# Design review: a minibinder against RecX

The target is the regulatory protein RecX from Bacteroidota.

Target sequence: MKTERAYSIEEAKRKLEGYCAYQDRCHKEVVAKLREMRMIPEAIDQIVVHLIQENFLNEERFAQSFARGKFSIKKWGRNRIVSELKQRNISKYNIATALKEIDPEDYLKTLDALAEKRLAQITERNPQKRKKKLADYLLYRGWESHLVYEKLKELVP

Starting binder sequence: DLQEELKELARLFEEIAEENGLDLYYDSEDNSATVYKNNNPFLRLYAKYVGDKIYISLLYDGDERYEAEDDEEVFKIFDKVLERFERR

A model of the two together, with the target as the first chain:
Amino acid sequence: MKTERAYSIEEAKRKLEGYCAYQDRCHKEVVAKLREMRMIPEAIDQIVVHLIQENFLNEERFAQSFARGKFSIKKWGRNRIVSELKQRNISKYNIATALKEIDPEDYLKTLDALAEKRLAQITERNPQKRKKKLADYLLYRGWESHLVYEKLKELVP
Amino acid sequence: DLQEELKELARLFEEIAEENGLDLYYDSEDNSATVYKNNNPFLRLYAKYVGDKIYISLLYDGDERYEAEDDEEVFKIFDKVLERFERR
């Protein structure tokens, strides 16, 4: 169903407050949502300032929540978390802060568990092809190459 | 064996799909795997021979077809089409 009227600035503020309260958002997401609502640039700027001033929008908080969630739920490695945050125009300083949310010991334990679980699913019998399938999976999830290839040596002699 | 290759990929994709809020269904009668969002199919995978090699064919939204030689390419295609689908 097509929307028949544009949002007023106050309607857009209330909608974006809810949008941000549901889940932490980055600046890029907020601007994209407002453009989808057909807000003009001057209105977008005003609403974004409002959201920042009222602490609905905070990019450090967004980055930290993103890193925690993607690691804990989706088991992404740091490379994928960084890549996704860069795509959302998160500063290198906020990315660095976000990565601190991942406990180093938990990080390595998760890689071990993922690698062993995936290896058990691989039916390919050729050792070199098994290594490639395991590497492709772990690299896809963003695990660092040196960690991935060290794990391959341990699990696929 | 086309069926074994697709079954293995389907088991992997079942987990990946769940992580993205999607469902996967493997159909043994036509040897295909279909990925759904909110009960709407958006991606279908099947295996085929190209010469003596097995390729994975991916059909996005019923009309855009992609070919993948290995899991790395399958993953790249999946991420790309999922991003497009979620923007709709």
């Amino acid at each position: 169903m097509k929307t028949e009227r544009a949002y007023s600035i106050e309607e857009a503020k209330r909608k974006l407050e809810g949008y941000c309260a549901y889940q932490d958002r980055c600046h890029k997401e907020v601007v994209a949502k407002l453009r989808e609502m057909r807000m003009i640039p001057e209105a977008i700027d005003q609403i974004v300032v409002h959201l920042i001033q009222e602490n609905f929008l905070n990019e450090e908080r967004f980055a930290q929540s993103f890193a925690r969630g993607k690691f804990s739920i989706k088991k992404w490695g740091r490379n994928r978390i960084v890549s996704e945050l860069k795509q959302r125009n998160i500063s290198k300083y906020n990315i660095a802060t976000a990565l601190k949310e991942i406990d180093p010991e938990d990080y390595l334990k998760t890689l071990d568990a993922l690698a062993e679980k995936r290896l058990a699913q691989i039916t390919e019998r050729n050792p070199q092809k098994r290594k490639k399938k395991l590497a492709d999976y772990l690299l896809y999830r963003g695990w660092e190459s040196h960690l991935v290839y060290e794990k391959l040596k341990e699990l696929v002699p | 064996d086309l069926q074994e290759e697709l079954k293995e990929l389907a088991r992997l994709f079942e987990e990946i799909a769940e992580e993205n809020g999607l469902d996967l269904y493997y159909d043994s009668e036509d040897n295909s795997a279909t990925v759904y969002k909110n009960n709407n199919p958006f991606l279908r995978l099947y295996a085929k021979y190209v010469g003596d090699k097995i390729y994975i064919s991916l059909l996005y939204d019923g009309d855009e077809r992609y070919e993948a030689e290995d899991d790395e390419e399958v993953f790249k295609i999946f991420d790309k089409v999922l991003e497009r689908f979620e923007r709709r």

All structures here are computed, so every effect on binding is a prediction rather than a measurement.

## 1. D79E

D79E is predicted to diminish binding sharply relative to the starting design, which remains the reference. In the binder's second helix, D79 forms a salt bridge with target R80 and both hydrogen-bonds to and rests against target Y140. The candidate cannot be placed reliably on RecX. Glutamate keeps the charge, so its extra length probably spoils the fit.

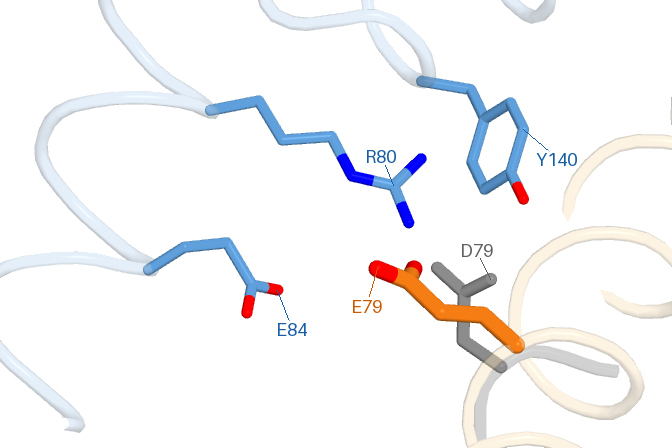
D79E overlaid on the reference pose near target R80, E84 and Y140, with the old side chain gray, the new one orange and target residues blue. Dashes in these pictures mark polar contacts in a single prediction; the description keeps to bonds found in a majority of the models.

## 2. R11Q/E15A

With R11Q/E15A, predicted binding is reduced. Both positions lie in the binder's first helix, where R11 has no consistent partner and E15 only grazes target K117, Q121 and Y137. The candidate's placement is uncertain, and such sparse contacts explain little. Either mutation could be responsible.

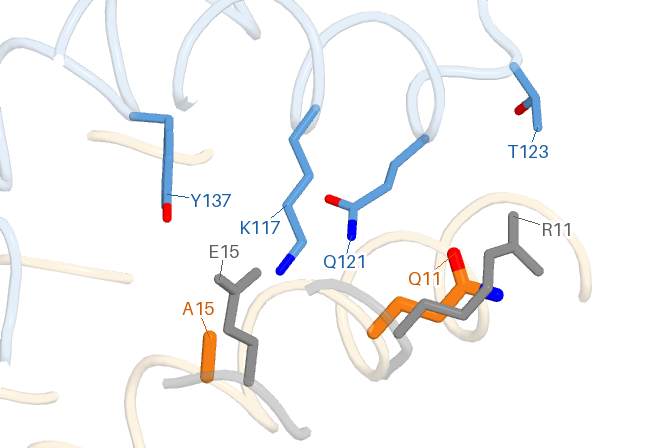
R11Q/E15A with target K117, Q121, T123 and Y137.

## 3. I16Y/D70H

I16Y/D70H is a much poorer predicted binder. Binder I16, in the first helix, lies against target Y140, while loop residue D70 pairs with target K132 despite sitting near the like-charged target D136. No dependable complex emerges for the candidate. Tyrosine may crowd Y140 and histidine gives up the negative charge facing K132, but these effects cannot be separated.

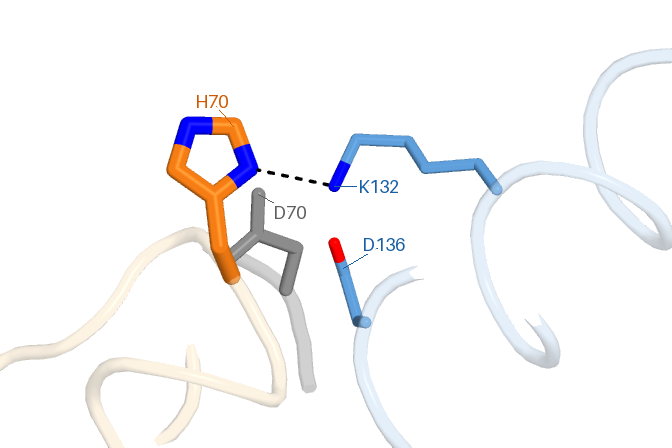
D70H with target K132 and D136.

## 4. E19P

E19P is predicted to be strongly deleterious. Binder E19 makes a salt bridge from the first helix to target R141, whereas the proline candidate has no well-defined binding mode. Proline removes both the charge and the backbone NH that a helix uses for hydrogen bonding, so the cost may involve the fold as well as the interface.

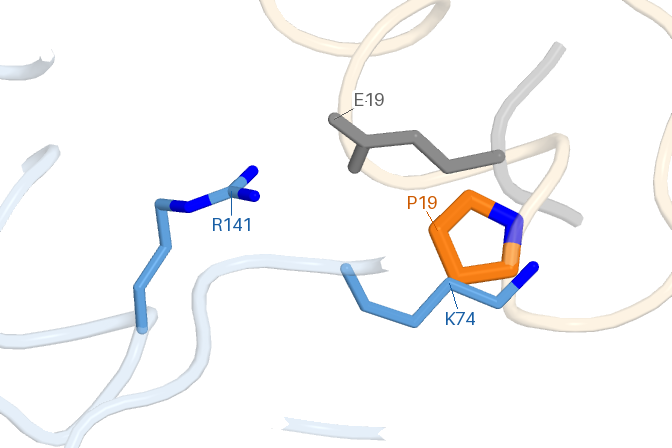
E19P with target K74 and R141.

## 5. D71F

Predicted binding falls steeply with D71F. Near the start of the binder's second helix, D71 forms salt bridges with target R118 and K133 and touches target D136. The model cannot settle on a placement for the candidate. A bulky, nonpolar ring is probably a poor substitute for a small acid among these charged residues.

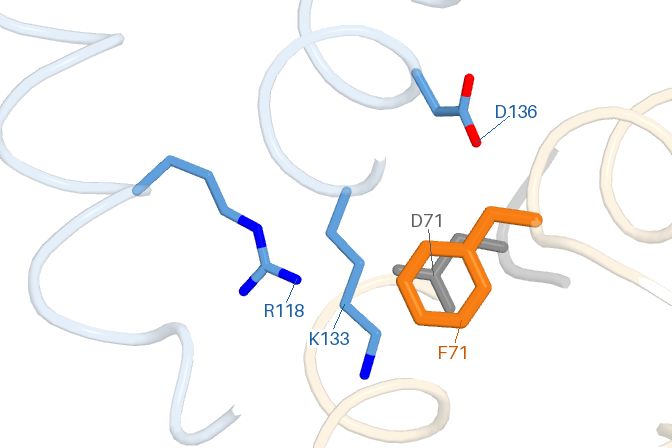
D71F with target R118, K133 and D136.

## 6. E5I/D71Q

E5I/D71Q also greatly reduces predicted binding. In the reference, E5 of the binder's first helix pairs with target K133, and D71 pairs with both K133 and R118. Both charges disappear, and the candidate's pose is unreliable. Together with D71F, this suggests that the basic patch needs acidic partners, although the glutamine is not tested alone.

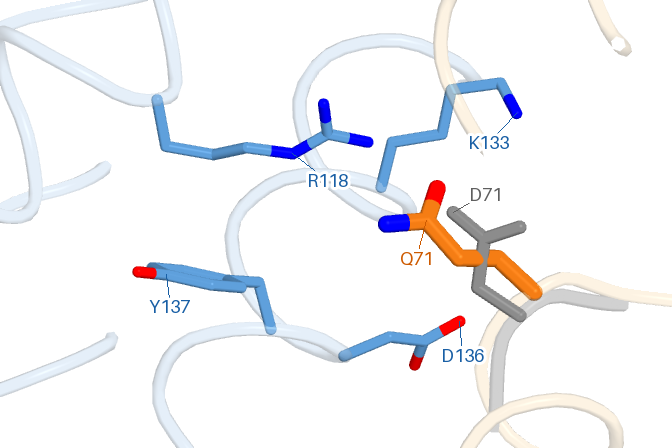
D71Q overlaid on the reference pose near target R118, K133, D136 and Y137.

## 7. L12G/D61N

With L12G/D61N, predicted binding is improved, and this candidate becomes the reference. L12, in the binder's first helix, packs against target R118 and Y137, while glycine only brushes these residues and Q121. Binder loop position 61 has no regular contact with RecX before or after.

Nearby, binder E8 loses its salt bridge to target R118 but gains a backbone hydrogen bond to it, packing against target I122, and a hydrogen bond to the backbone of target E124. Glycine usually destabilizes helices, yet removing the leucine may let this one sit more snugly. That remains an inference, since D61N is introduced alongside it.

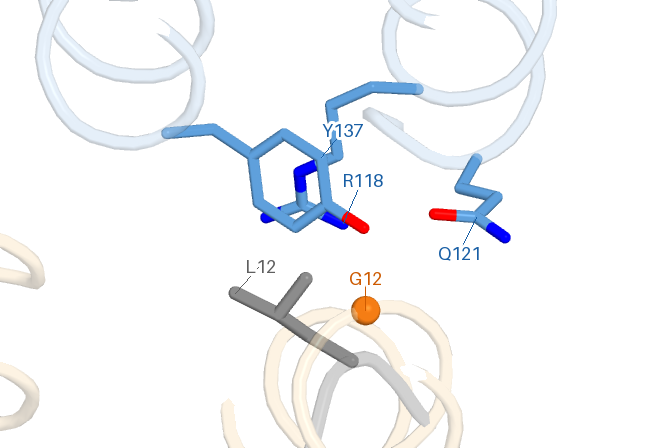
L12G with target R118, Q121 and Y137.

## 8. E8D

E8D is predicted to be beneficial and is carried into the reference. Like glutamate, binder D8 hydrogen-bonds to the side chain of target T123 and the backbone of T123 and E124. It also keeps the backbone hydrogen bond to target R118 and the salt bridge to target K133. Its packing shifts from I122 and K133 to I122 and T123, suggesting that the shorter acid fits this target loop better. Elsewhere, binder D71 loses its salt bridge to K133 and settles against target D136.

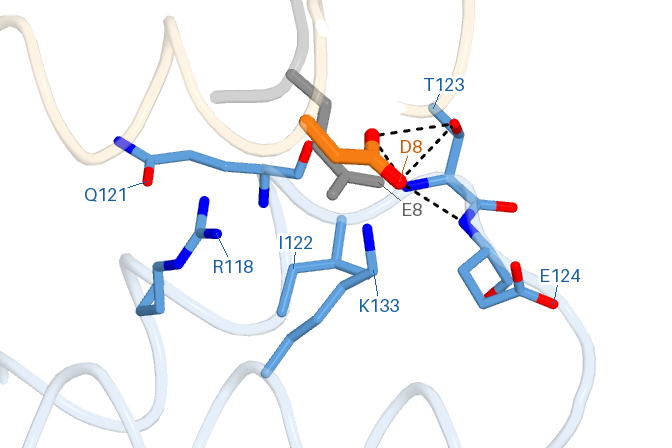
E8D with target R118, Q121, I122, T123, E124 and K133.

## 9. F78Y

F78Y makes a far poorer predicted binder. F78, in the binder's second helix, has only marginal contact with target Y140, yet adding a hydroxyl leaves the complex poorly defined. The contacts do not explain this, though the polar group might disturb the binder's own packing.

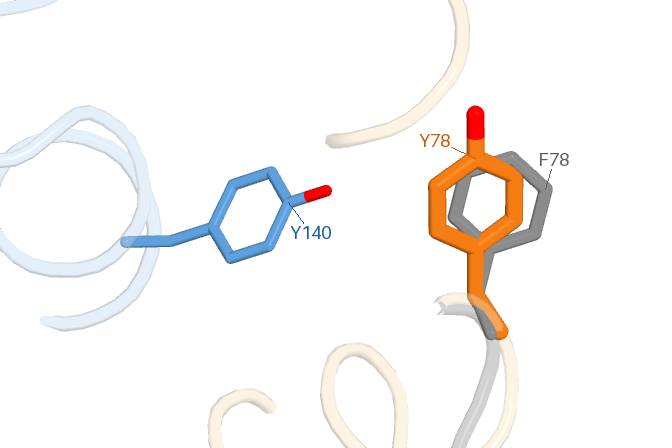
F78Y overlaid on the reference pose beside target Y140.

## 10. F75Y

F75Y is predicted to be essentially neutral, and the reference keeps phenylalanine. Either ring extends from the binder's second helix to pack against target Y137 and Y140, and tyrosine also reaches target D136. Target K133 exchanges its salt bridge with binder D8 for one with binder D71. The aromatic packing appears to be what matters, with the hydroxyl merely tolerated.

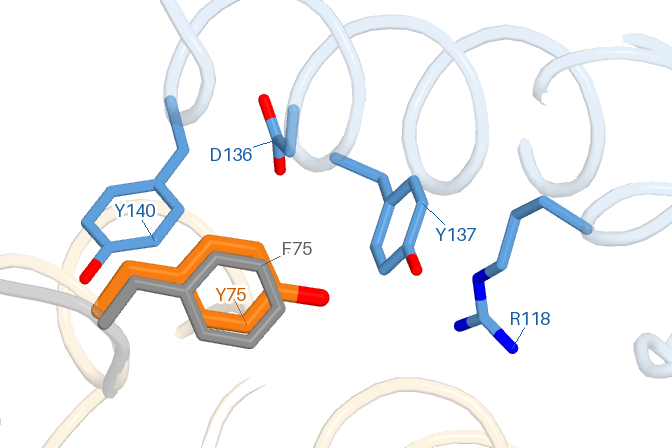
F75Y with target R118, D136, Y137 and Y140.

## 11. D8N/E15K

D8N/E15K is predicted to diminish binding severely. In the reference, binder D8 engages the target's T123–E124 backbone and K133, while binder E15 now forms a salt bridge with target K117 and a hydrogen bond with target Y137. The candidate has no trustworthy pose. Asparagine cannot form the salt bridge, and lysine puts a positive charge opposite K117, so either mutation could contribute.

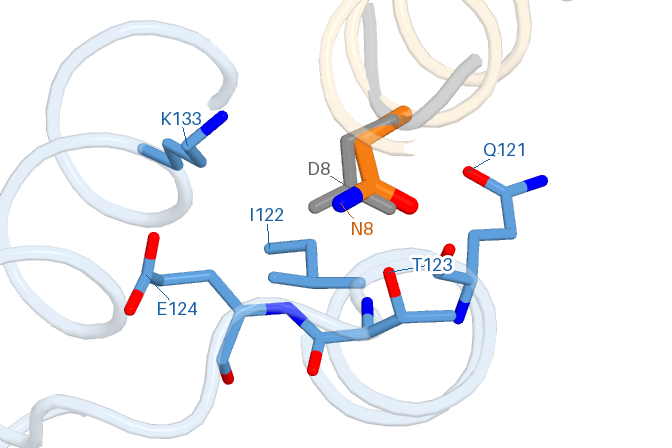
D8N overlaid on the reference pose near target Q121, I122, T123, E124 and K133.

## 12. D8N/F75I

For D8N/F75I, predicted binding is greatly reduced, and the complex is again uncertain. The binder loses the charge at position 8 and the ring that lies against target Y137 and Y140. Branched isoleucine may cover those tyrosines less well. D8N is shared with the previous candidate, which casts suspicion on it without isolating its effect.

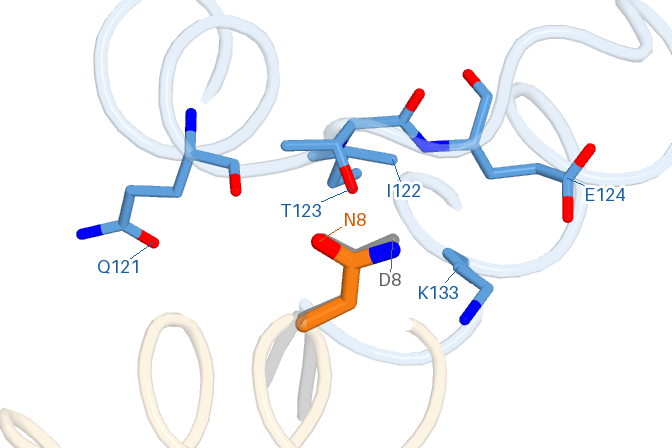
D8N from this candidate, superimposed on the reference pose beside target Q121, I122, T123, E124 and K133.

## 13. N20D/L59I

N20D/L59I is predicted to boost binding, and both mutations join the reference. In the binder's first helix, the hydrogen bond from N20 to target K74 becomes a salt bridge from D20. Position 59, on the binder's fourth strand, makes no lasting target contact with either side chain. Binder D8 also gains packing against target K133, and a backbone hydrogen bond to target D136 passes from binder E72 to D71. The new charge pair is the most plausible explanation, though L59I may help indirectly.

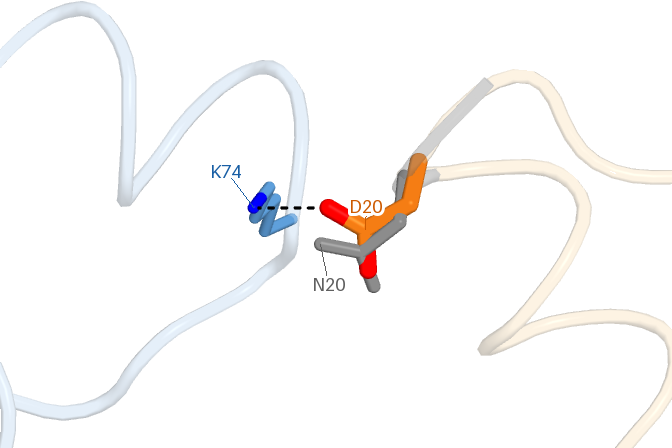
N20D with target K74.

## 14. E5D/E72D

E5D/E72D is predicted to be highly deleterious. Binder E5 pairs with target K133 while lying near target E124, and E72, in the binder's second helix, rests against the like-charged target D136. Shortening both leaves no convincing pose. D5 might fall short of K133, or D72 might hold its charge awkwardly near D136, but the candidate does not distinguish these possibilities.

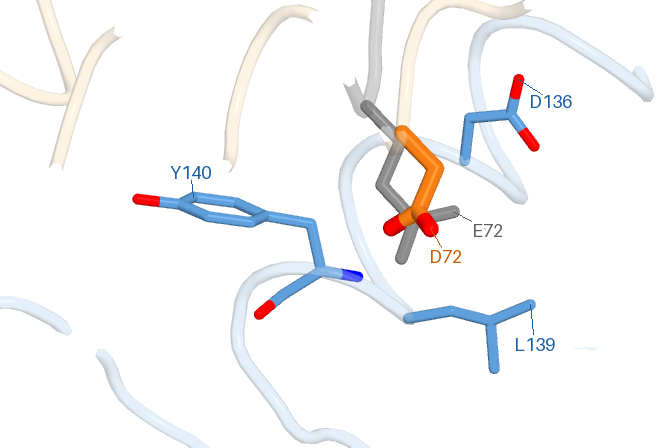
E72D with target D136, L139 and Y140.

## 15. R11K

With R11K, predicted binding is about unchanged, and arginine stays. In the current reference, binder R11 packs against target Q121 and hydrogen-bonds to its backbone. Lysine keeps the packing without the hydrogen bond, which suggests that this bond contributes little.

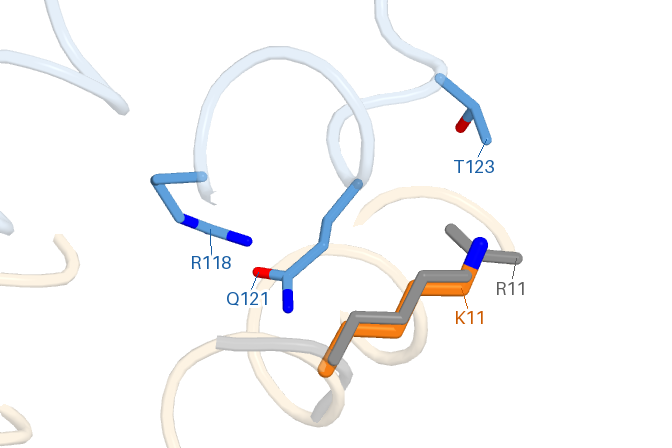
R11K with target R118, Q121 and T123.

## 16. D20F

D20F is a much poorer predicted binder than the reference. The salt bridge from binder D20 to target K74 is lost, phenylalanine finds no stable partner, and the binder adopts a different pose. Since asparagine and aspartate both engage K74, this position appears to suit a small polar group better than a hydrophobic ring.

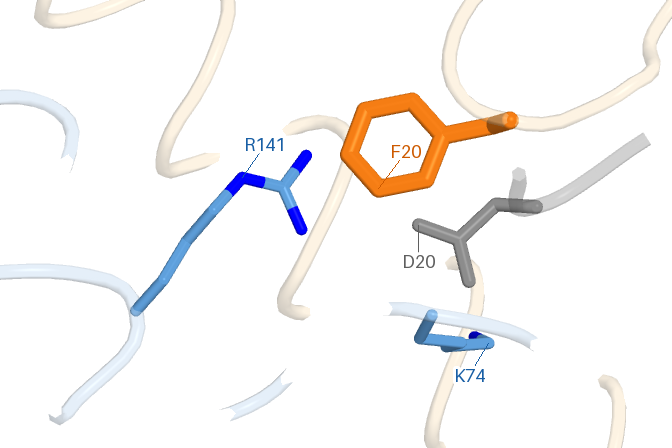
D20F with target K74 and R141.

## The final design

The best design overall is candidate 13, which carries E8D/L12G/N20D/L59I/D61N. Its predicted binding is greatly improved over the start, and its interface is modeled with confidence.

Final binder sequence: DLQEELKDLARGFEEIAEEDGLDLYYDSEDNSATVYKNNNPFLRLYAKYVGDKIYISLIYNGDERYEAEDDEEVFKIFDKVLERFERR

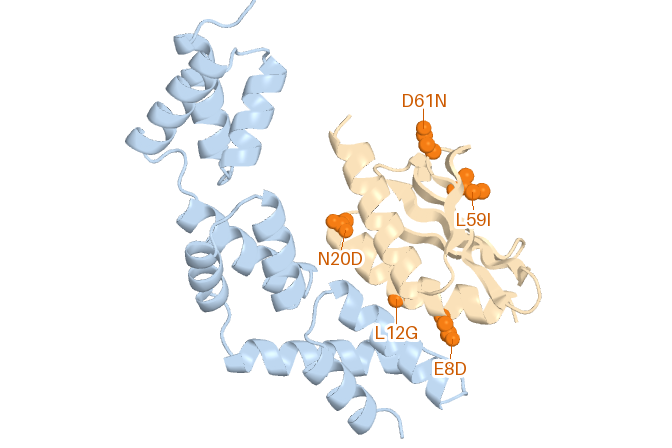
The whole final complex, with the target pale blue, the binder pale orange and side chains that differ from the start shown as orange spheres.

## What RecX wants from a binder

The predictions favor acidic side chains facing the target's lysines and arginines. In the final design, binder E5 pairs with target K133, E15 with K117, E19 with R141, D20 with K74, D70 with K132, D71 with R118 and D79 with R80. Length matters as well as charge. Aspartate is preferred over glutamate at binder position 79 and at position 8, where it hydrogen-bonds to the target's T123–E124 loop, but shortening E5 and E72 together is disfavored.

Target Y137 and Y140 provide the main nonpolar surface, covered by binder I16 and an aromatic ring at position 75, either phenylalanine or tyrosine. Binder position 11 accepts arginine or lysine against target Q121. Glycine at binder position 12 appears to suit the approach to target R118, though it is only tested together with D61N.

The predictions argue against phenylalanine at binder positions 20 and 71, proline at 19 and tyrosine at 78. Removing the negative charge at binder positions 5, 8, 15 or 70 also looks risky, although that evidence comes entirely from paired mutations.